Researcher: Which surface does this antibody Fv cover on its target, a biotin attachment protein from Alphaproteobacteria?

The target sequence is: MNMFDIKLTKLGQTMEEGTVTAWFRTVGERFEVGDPLYECETEKALTEVEATRAGILREILVSDGDVVEVGTVIARADEVD

The starting Fv is: VH: EVQLVQSGAEVKKPGSSVKVSCKASGGIFKYYTMSWVRQAPGQGLEWMGGISLIRGTANYAQKFQGRVTITADESTSTAYMELSSLRSEDTAVYYCARKDIVSPIPVDSWGQGTLVTVSS VL: NFMLTQPHSVSESPGKTVTISCTRSSGNIGLLSVYWYQQRPGSAPTTVIYRNDKRPSGVPDRFSGSIDSSSNSASLTISGLKTEDEADYYCQSRVFGKGIWVFGGGTKLTVL

Computed backbone of the complex, before any changes:
């Protein structure tokens, strides 16, 4: 069993921080590459971020009120395969 | 079927404090962001502050900074708002509101409201 | 900070359509999630629109939300008006980077 970190994605050249405003999977739910995974609110955009890896969501580490830097671990998932 | 149940109405004198509770049932409490919103008679909604339960951090509206304290007790699934140095203009209905971002469809829930009357 | 400006009141006949505007004074309204709340007299608010244009379960599809970036506004549209839609309606958004909520002043909808 291997776990991986889900980090706040850089969504634009000047993005330094953002807020996760929604998750499109619940804890324990499987997701596939290309599935919408979370919504991110930045100074420039409100953007749905797609999964780049398949996994099972295990832990959410930020709330809607938390502004975090690009690269912050915002969730953890189990690898699948 | 997440429900928020608030403590009962209170009558307070100017200069005192009030602490309103908001007990949540259903869902996973630690994933909530709990906000407090008040409404004076005949007036609109006014955000007072909120708390992120994952990180345990509270934010307050500038107007209430220094007078309001928002806390939570995970073991009882209860959030609290304490407002000190009460004045007559603090007479309002106080609501707690929950946001849960874990669900694929975020569901906001509001408590029933708590009337706080400040009179001499 | 910014303000959200709503008309004080609107009215329309049953069966018709009404639109309630919510104009943001500064910053781009389209960059942050807008919520709409319904409050009937004597009751707590309930969410009728989240994340700009999404309906919670149980909210009729005659309620819709939209964003107009050119006027820097959000709109709540209620078609097929019913007498039970008579209520106060509030828009809400956030200050980016601070977790601070801002409510519009509210709109009283009368169904005549």
């Amino acid at each position: 069993m291997n776990m991986f970190d889900i980090k706040l994605t850089k969504l634009g050249q000047t993005m330094e921080e953002g807020t996760v405003t929604a998750w499109f999977r619940t804890v324990g739910e499987r997701f596939e590459v290309g599935d919408p995974l979370y919504e991110c609110e930045t100074e420039k955009a409100l953007t749905e971020v797609e999964a780049t890896r398949a996994g099972i969501l295990r832990e959410i580490l930020v709330s809607d009120g938390d502004v975090v830097e690009v690269g912050t671990v915002i969730a953890r998932a189990d690898e699948v395969d | 079927e997440v429900q928020l149940v608030q403590s009962g109405a209170e009558v307070k004198k100017p200069g005192s404090s009030v602490k309103v509770s908001c007990k949540a049932s259903g869902g996973i409490f630690k994933y909530y962001t709990m906000s407090w919103v008040r409404q004076a008679p005949g007036q609109g909604l006014e955000w007072m502050g909120g708390i992120s339960l994952i990180r345990g951090t509270a934010n307050y509206a500038q107007k209430f900074q220094g007078r309001v304290t928002i806390t939570a007790d995970e073991s009882t699934s209860t959030a609290y708002m304490e407002l000190s140095s009460l004045r007559s203009e603090d007479t309002a209905v106080y609501y707690c509101a929950r946001k849960d971002i874990v669900s694929p469809i975020p569901v906001d829930s509001w408590g029933q409201g708590t009337l706080v009357t400040v009179s001499s | 900070n910014f303000m959200l400006t709503q008309p004080h009141s609107v009215s329309e006949s049953p069966g018709k359509t009404v639109t309630i505007s919510c104009t943001r004074s500064s910053g781009n309204i389209g960059l942050l999630s807008v919520y709409w709340y319904q409050q009937r007299p004597g009751s707590a608010p309930t969410t009728v629109i989240y994340r700009n244009d999404k309906r919670p379960s149980g909210v009729p599809d005659r309620f819709s939300g939209s964003i107009d970036s050119s006027s820097n506004s959000a709109s709540l549209t209620i078609s097929g008006l019913k007498t039970e839609d008579e209520a106060d309606y509030y828009c809400q958004s956030r200050v980016f980077g601070k977790g601070i909520w801002v409510f519009g002043g509210g709109t009283k909808l009368t169904v005549l």

Modeller: It covers strands and loops where a hydrophobic patch, target Trp23, Phe24 and Ile60, adjoins the acidic Glu39, Glu41, Asp64 and Asp66. Numbering is sequential along each chain, not by an antibody scheme. All structures and outcomes here are computed, with each verdict resting on a model's assessment of the predicted interface rather than an experiment.

Researcher: What does heavy-chain p.Thr33Tyr/p.Val102Asp do?

Modeller: It is predicted to impair binding, so the starting design remains the current lead. Heavy-chain Thr33 in CDR-H1 grazes target Ser63 and Asp64, while Val102 in CDR-H3 rests against target Ile60. The variant cannot be placed reliably. A carboxylate may suit that hydrophobic spot poorly, but either substitution could be responsible.

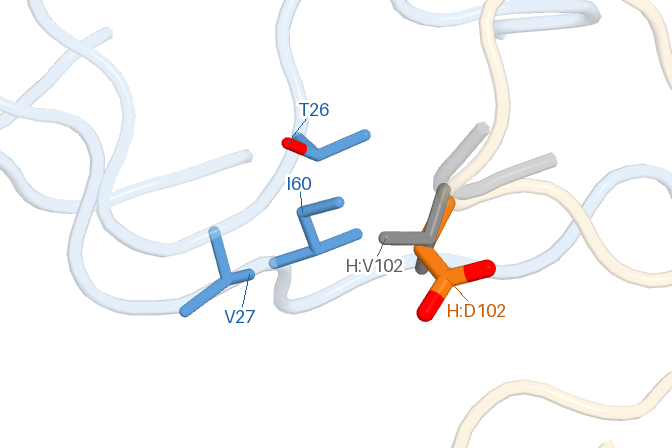
Heavy-chain p.Val102Asp is shown with the old side chain gray, the new one orange, and target Thr26, Val27 and Ile60 blue. Each close-up shows one of several predicted models, with close polar atoms joined by dashes; some don't hold up in repeat predictions, and the text doesn't count them.

Researcher: And heavy-chain p.Pro104Val with light-chain p.Gly97Leu?

Modeller: This variant is predicted to improve binding, and both substitutions carry forward. In CDR-L3, Gly97 only brushes target Val67, whereas leucine lies against target Glu17 and Gly18. Heavy-chain Val104 keeps proline's contact with target Phe24 but drops Arg25 and Thr26, and heavy-chain Arg55 loses its salt bridge to target Asp66. The added packing may outweigh these losses.

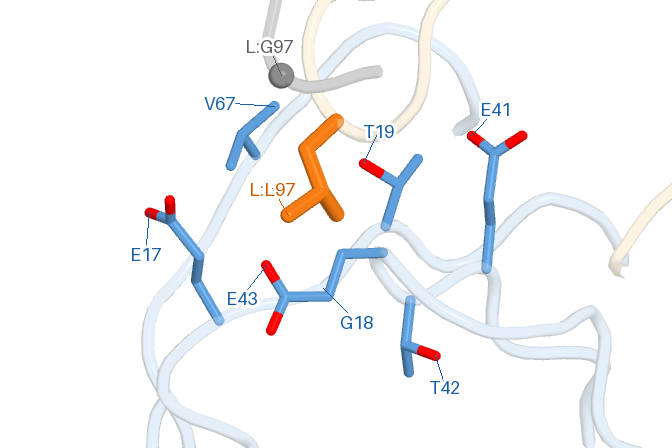
Light-chain p.Gly97Leu is shown with target Glu17, Gly18 and Val67.

Researcher: What about heavy-chain p.Ser103Ile/p.Val104Pro?

Modeller: It is predicted to be harmless but no better, so the current lead stays. In CDR-H3, Ile103 turns serine's glancing contacts into packing against target Ala22 and Phe24 and a backbone hydrogen bond with Trp23. However, heavy-chain Pro104 has no stable contact, and Ile101 stops packing against target Trp23. Gains and losses plausibly cancel.

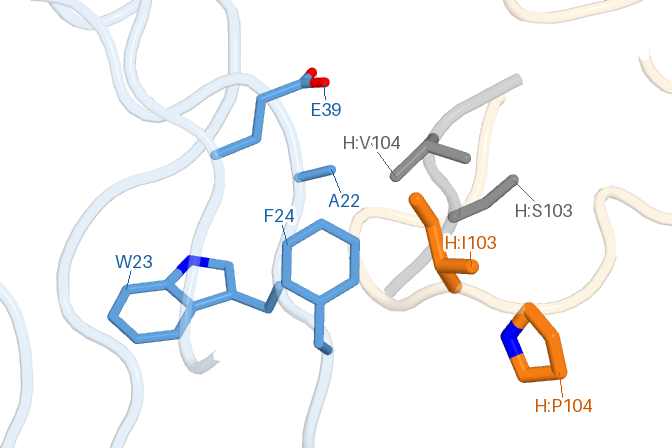
Heavy-chain p.Ser103Ile/p.Val104Pro is shown with target Ala22, Trp23 and Phe24.

Researcher: How does heavy-chain p.Val104Arg with light-chain p.Leu97Ser fare?

Modeller: Predicted binding is about unchanged, and neither is kept. Heavy-chain Arg104 still meets target Phe24, while light-chain Ser97 gives up target Glu17 and Gly18 and merely skims Val67. Leucine's packing therefore seems dispensable here, unless the arginine compensates.

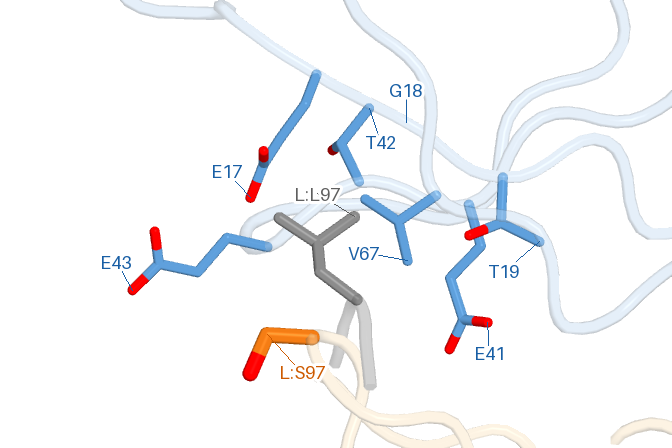
Light-chain p.Leu97Ser is shown with target Glu17, Gly18 and Val67.

Researcher: And heavy-chain p.Ile54Trp with light-chain p.Arg94Asn?

Modeller: That variant is far less likely to bind, by the model, and is dropped. In the current lead, Ile54 in CDR-H2 fits along target Ile60 through Ser63, and Arg94 in CDR-L3 forms salt bridges with target Glu41 and Asp64. No dependable arrangement emerges for the variant. Tryptophan may be too bulky, and asparagine cannot supply the charge.

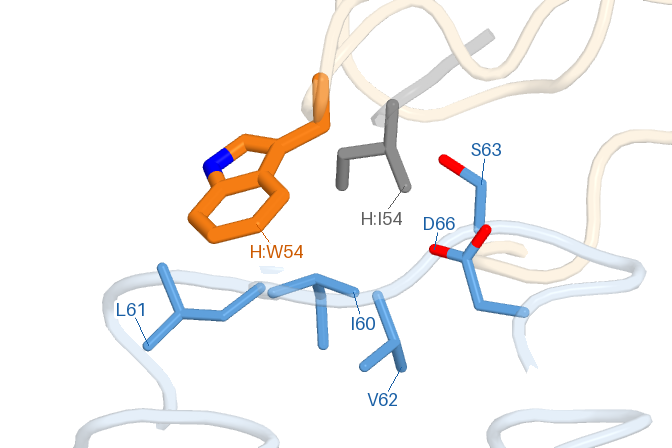
Heavy-chain p.Ile54Trp is shown with target Ile60, Leu61, Val62 and Ser63.

Researcher: What happens with heavy-chain p.Thr33Lys/p.Ser103Leu?

Modeller: It is predicted to be very harmful and is discarded. Both positions gain contacts: heavy-chain Lys33 hydrogen-bonds to the target Asp64 backbone, and Leu103 meets target Ala22, Trp23 and Phe24. Elsewhere, heavy-chain Ile54, Thr57 and Val104 lose target Ser63, Asp66 and Phe24, respectively. The longer side chains may displace the surrounding loops.

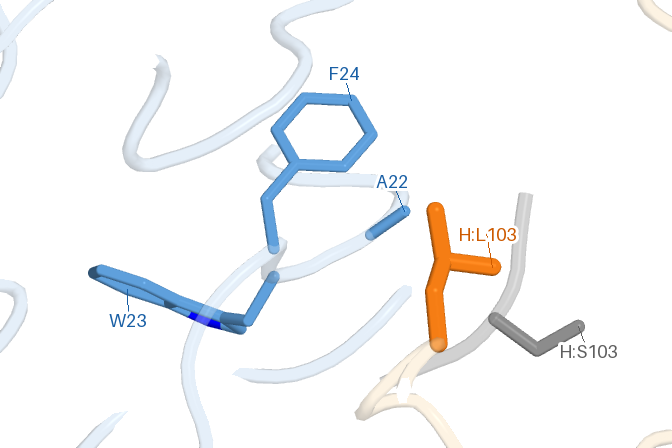
Heavy-chain p.Ser103Leu is shown with target Ala22, Trp23 and Phe24.

Researcher: And heavy-chain p.Asn59Gln with light-chain p.Leu97Phe?

Modeller: The pair is predicted to impair binding, so the current lead holds. Gln59 in CDR-H2 preserves asparagine's hydrogen bond to the target Gly65 backbone. Light-chain Phe97 keeps leucine's partners and adds target Glu41, Thr42 and Glu43, while light-chain Leu31 loses target Lys44. These contacts do not readily explain the decline.

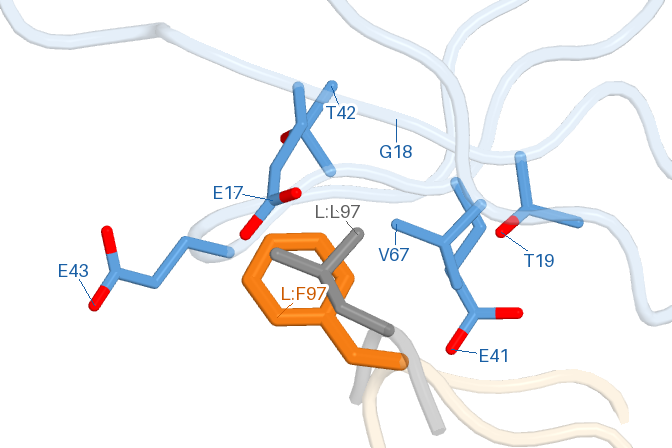
Light-chain p.Leu97Phe is shown with target Glu17, Gly18, Glu41, Thr42 and Glu43.

Researcher: What about heavy-chain p.Tyr31Ile with light-chain p.Leu97Tyr?

Modeller: By the model, it is less likely to bind, and it is set aside. Tyr31 in CDR-H1 leans on target Val27, whereas isoleucine finds no lasting partner. Light-chain Tyr97 leaves target Gly18 but hydrogen-bonds to Glu17 and, through backbone, Glu41. Losing the heavy-chain ring may cost more than those bonds return.

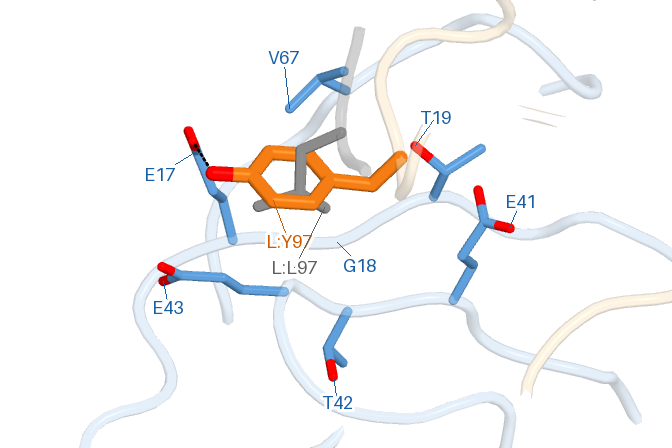
Light-chain p.Leu97Tyr is shown with target Glu17, Glu41 and Val67.

Researcher: And heavy-chain p.Thr33His with light-chain p.Phe96Leu?

Modeller: Together they are predicted to be helpful, and both join the current lead. Heavy-chain His33 settles against target Asp64, which threonine only grazes. Leu96 in CDR-L3 retains phenylalanine's contacts with target Glu41 and Glu43, although CDR-L1 loses its packing against target Lys44 and Glu41. A compact polar ring may suit the aspartate, but its contribution is not isolated.

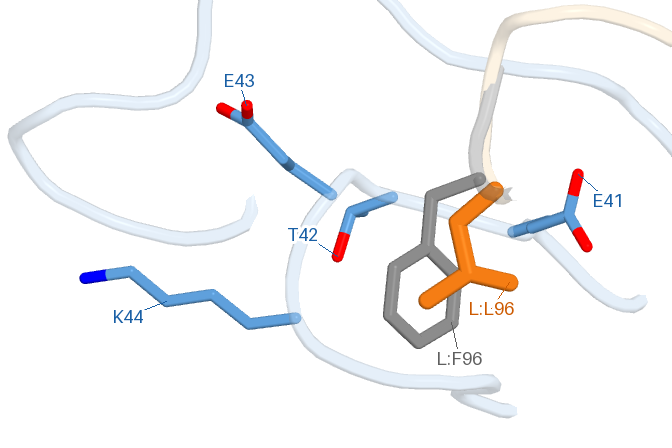
Light-chain p.Phe96Leu is shown with target Glu41, Thr42, Glu43 and Lys44.

Researcher: What does heavy-chain p.Tyr31Asn/p.Arg55Tyr do?

Modeller: It is predicted to impair binding severely and is not kept. Heavy-chain Tyr31 covers target Val27 and Ile60, while asparagine scarcely reaches the surface. In CDR-H2, Tyr55 lies against target Val62, Asp66 and Val68, but forfeits arginine's hydrogen bond to the target Leu61 backbone and its positive charge beside Asp66.

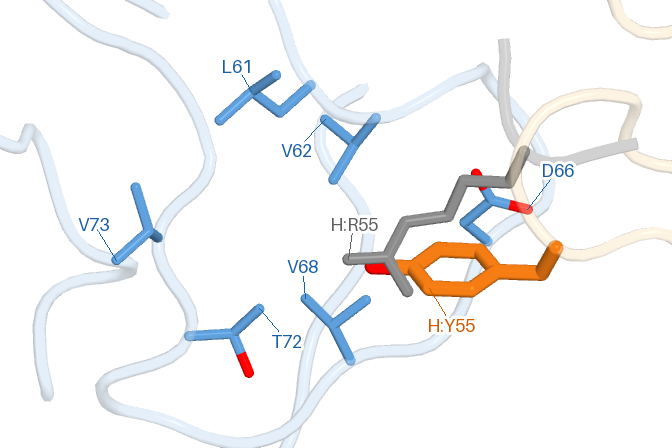
Heavy-chain p.Arg55Tyr is shown with target Leu61, Val62, Asp66 and Val68.

Researcher: And heavy-chain p.Tyr31His/p.Arg55Tyr?

Modeller: This is also predicted to be harmful, though less so, and the current lead stays. Heavy-chain Tyr55 makes the same exchange, but His31 retains target Ile60. These two variants differ only at heavy-chain position 31, so histidine is favored over asparagine, perhaps because a ring preserves some of tyrosine's packing.

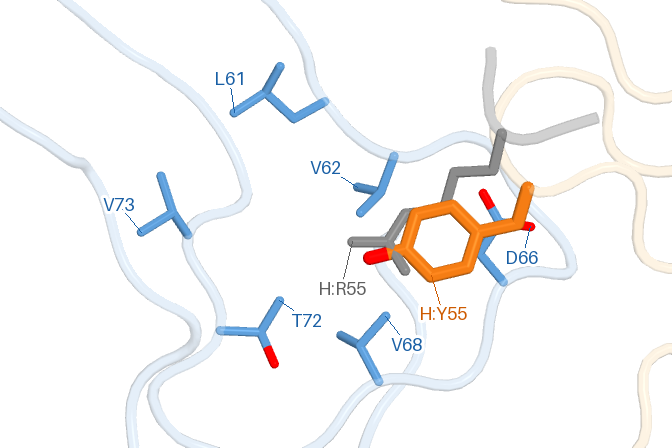
Heavy-chain p.Arg55Tyr is shown with target Val62, Asp66 and Val68.

Researcher: How about heavy-chain p.Ile54Val with light-chain p.Arg94Asn?

Modeller: The model makes it less likely to bind, so neither carries forward. Heavy-chain Val54 keeps isoleucine's contacts with target Leu61, Val62 and Ser63. Light-chain Asn94 loses the salt bridges to target Glu41 and Asp64 and hardly reaches the latter. Leaving those acids without a replacement interaction seems the likelier cause.

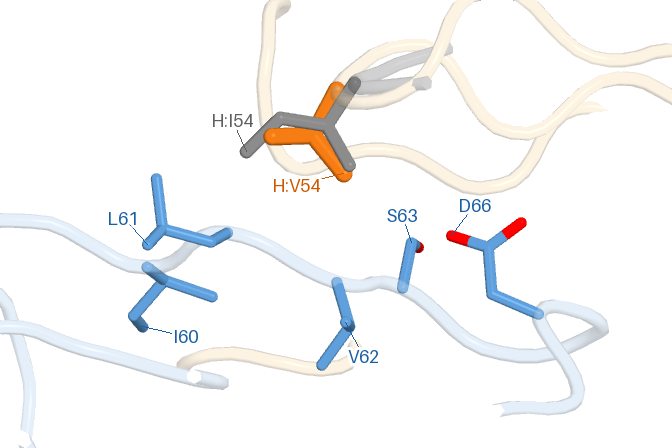
Heavy-chain p.Ile54Val is shown with target Leu61, Val62 and Ser63.

Researcher: And heavy-chain p.Val102Tyr with light-chain p.Arg94His?

Modeller: This variant is predicted to improve binding and becomes the current lead. Where valine only skims the surface, heavy-chain Tyr102 spreads over target Trp23, Thr26 and Ile60 and hydrogen-bonds to the Val27 backbone. Tyrosine plausibly suits a hydrophobic patch edged by exposed backbone. Light-chain His94 gives up arginine's salt bridges but, unlike asparagine, holds target Glu41 through packing and a hydrogen bond. Either substitution may contribute.

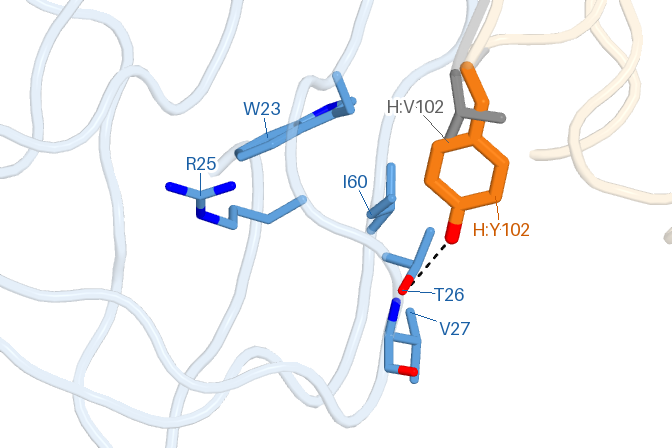
Heavy-chain p.Val102Tyr is shown with target Trp23, Thr26, Val27 and Ile60.

Researcher: What happens with heavy-chain p.Tyr31Pro/p.Ile101Leu?

Modeller: It is predicted to be very harmful and is dropped. Heavy-chain Pro31 loses tyrosine's contact with target Ile60. In CDR-H3, Leu101 keeps the backbone hydrogen bond with target Trp23 but trades Val20 for Asp64. Heavy-chain Lys99 and Tyr102 also lose their hydrogen bonds to the target backbone, suggesting that the loop shifts.

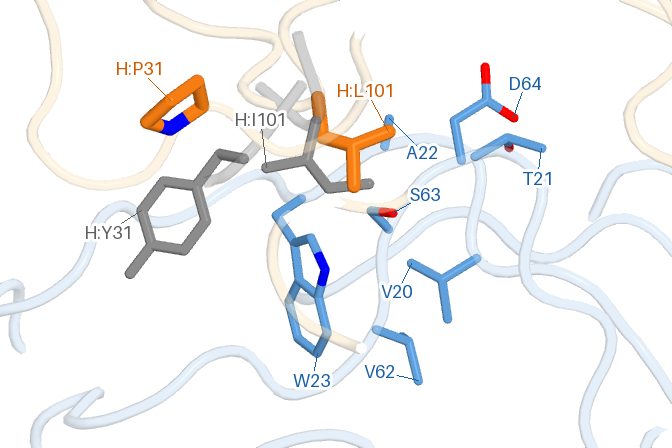
Heavy-chain p.Tyr31Pro/p.Ile101Leu is shown with target Val20, Trp23, Ser63 and Asp64.

Researcher: And heavy-chain p.His33Ser with light-chain p.Leu97Phe?

Modeller: It is much less likely to bind, by the model, and the current lead stands. Heavy-chain Ser33 replaces histidine's packing against target Asp64 with a hydrogen bond, while heavy-chain Lys99 loses its salt bridge to that residue. Light-chain Phe97 gains target Val67 but loses Gly18 and Glu41. Disturbing both acidic sites may explain the result.

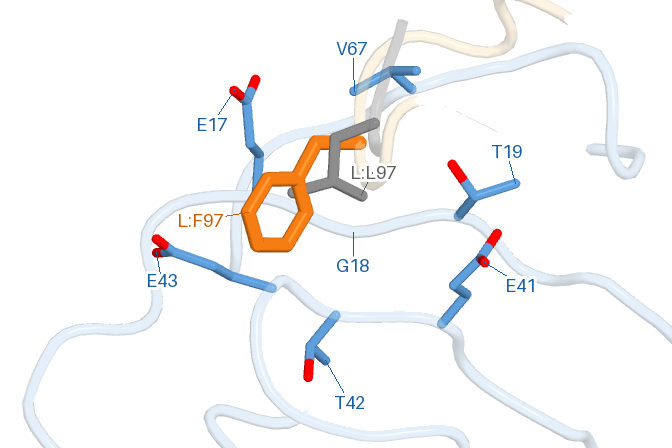
Light-chain p.Leu97Phe is shown with target Gly18, Glu41 and Val67.

Researcher: What about heavy-chain p.Ser52Lys/p.Tyr102Asn?

Modeller: It is predicted to impair binding greatly and is not adopted. Ser52 in CDR-H2 hydrogen-bonds to target Asp66, and heavy-chain Tyr102 covers target Trp23, Thr26 and Ile60. The variant's placement is too uncertain to assign contacts. Lysine may not fit despite its complementary charge, and asparagine lacks tyrosine's broad ring.

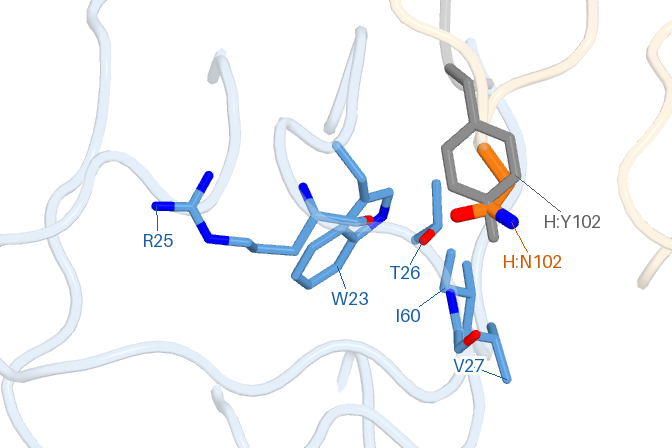
Heavy-chain p.Tyr102Asn is shown with target Trp23, Thr26 and Ile60.

Researcher: Which design comes out best overall?

Modeller: The one carrying heavy-chain p.Thr33His/p.Val102Tyr/p.Pro104Val and light-chain p.Arg94His/p.Phe96Leu/p.Gly97Leu. It is predicted to be far more likely to bind than the start, with moderate confidence in its interface.

Its sequence is: VH: EVQLVQSGAEVKKPGSSVKVSCKASGGIFKYYHMSWVRQAPGQGLEWMGGISLIRGTANYAQKFQGRVTITADESTSTAYMELSSLRSEDTAVYYCARKDIYSVIPVDSWGQGTLVTVSS VL: NFMLTQPHSVSESPGKTVTISCTRSSGNIGLLSVYWYQQRPGSAPTTVIYRNDKRPSGVPDRFSGSIDSSSNSASLTISGLKTEDEADYYCQSHVLLKGIWVFGGGTKLTVL

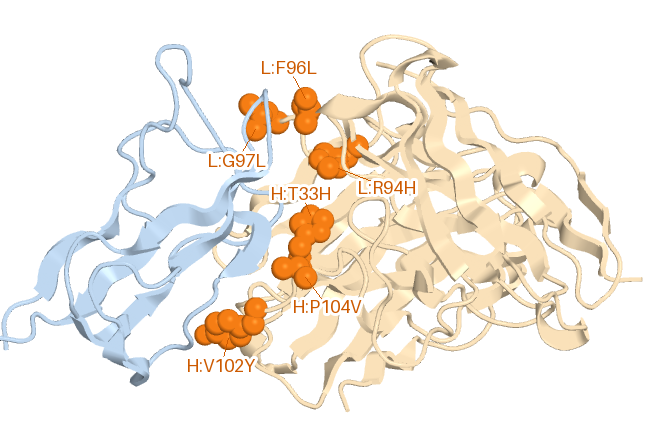
The whole final complex is shown with the target pale blue, the binder pale orange, and side chains that differ from the start as orange spheres.

Researcher: What does this target want from a binder?

Modeller: Around target Trp23, Phe24 and Ile60, the predictions favor aromatic and branched side chains: heavy-chain Tyr31, Ile54, Ile101, Tyr102 and Val104, with Ile101 also pairing with the target backbone. Heavy-chain position 104 appears comparatively tolerant.

At the acids, they favor polar or basic partners that fit: heavy-chain His33 and Lys99 at target Asp64, heavy-chain Ser52, Arg55 and Thr57 at target Asp66, and light-chain Arg51 and His94 at target Glu39 and Glu41, respectively. Light-chain Leu96 and Leu97 cover target Glu41 through Glu43.

They disfavor variants that replace heavy-chain Tyr31 or Arg55, put lysine at heavy-chain 33 or 52, tryptophan at 54, or a short polar residue at 102. The same goes for asparagine at light-chain 94 and aromatics at light-chain 97. Because the substitutions come in pairs, these preferences are inferences, and a new contact is best weighed against what the rest of the interface loses.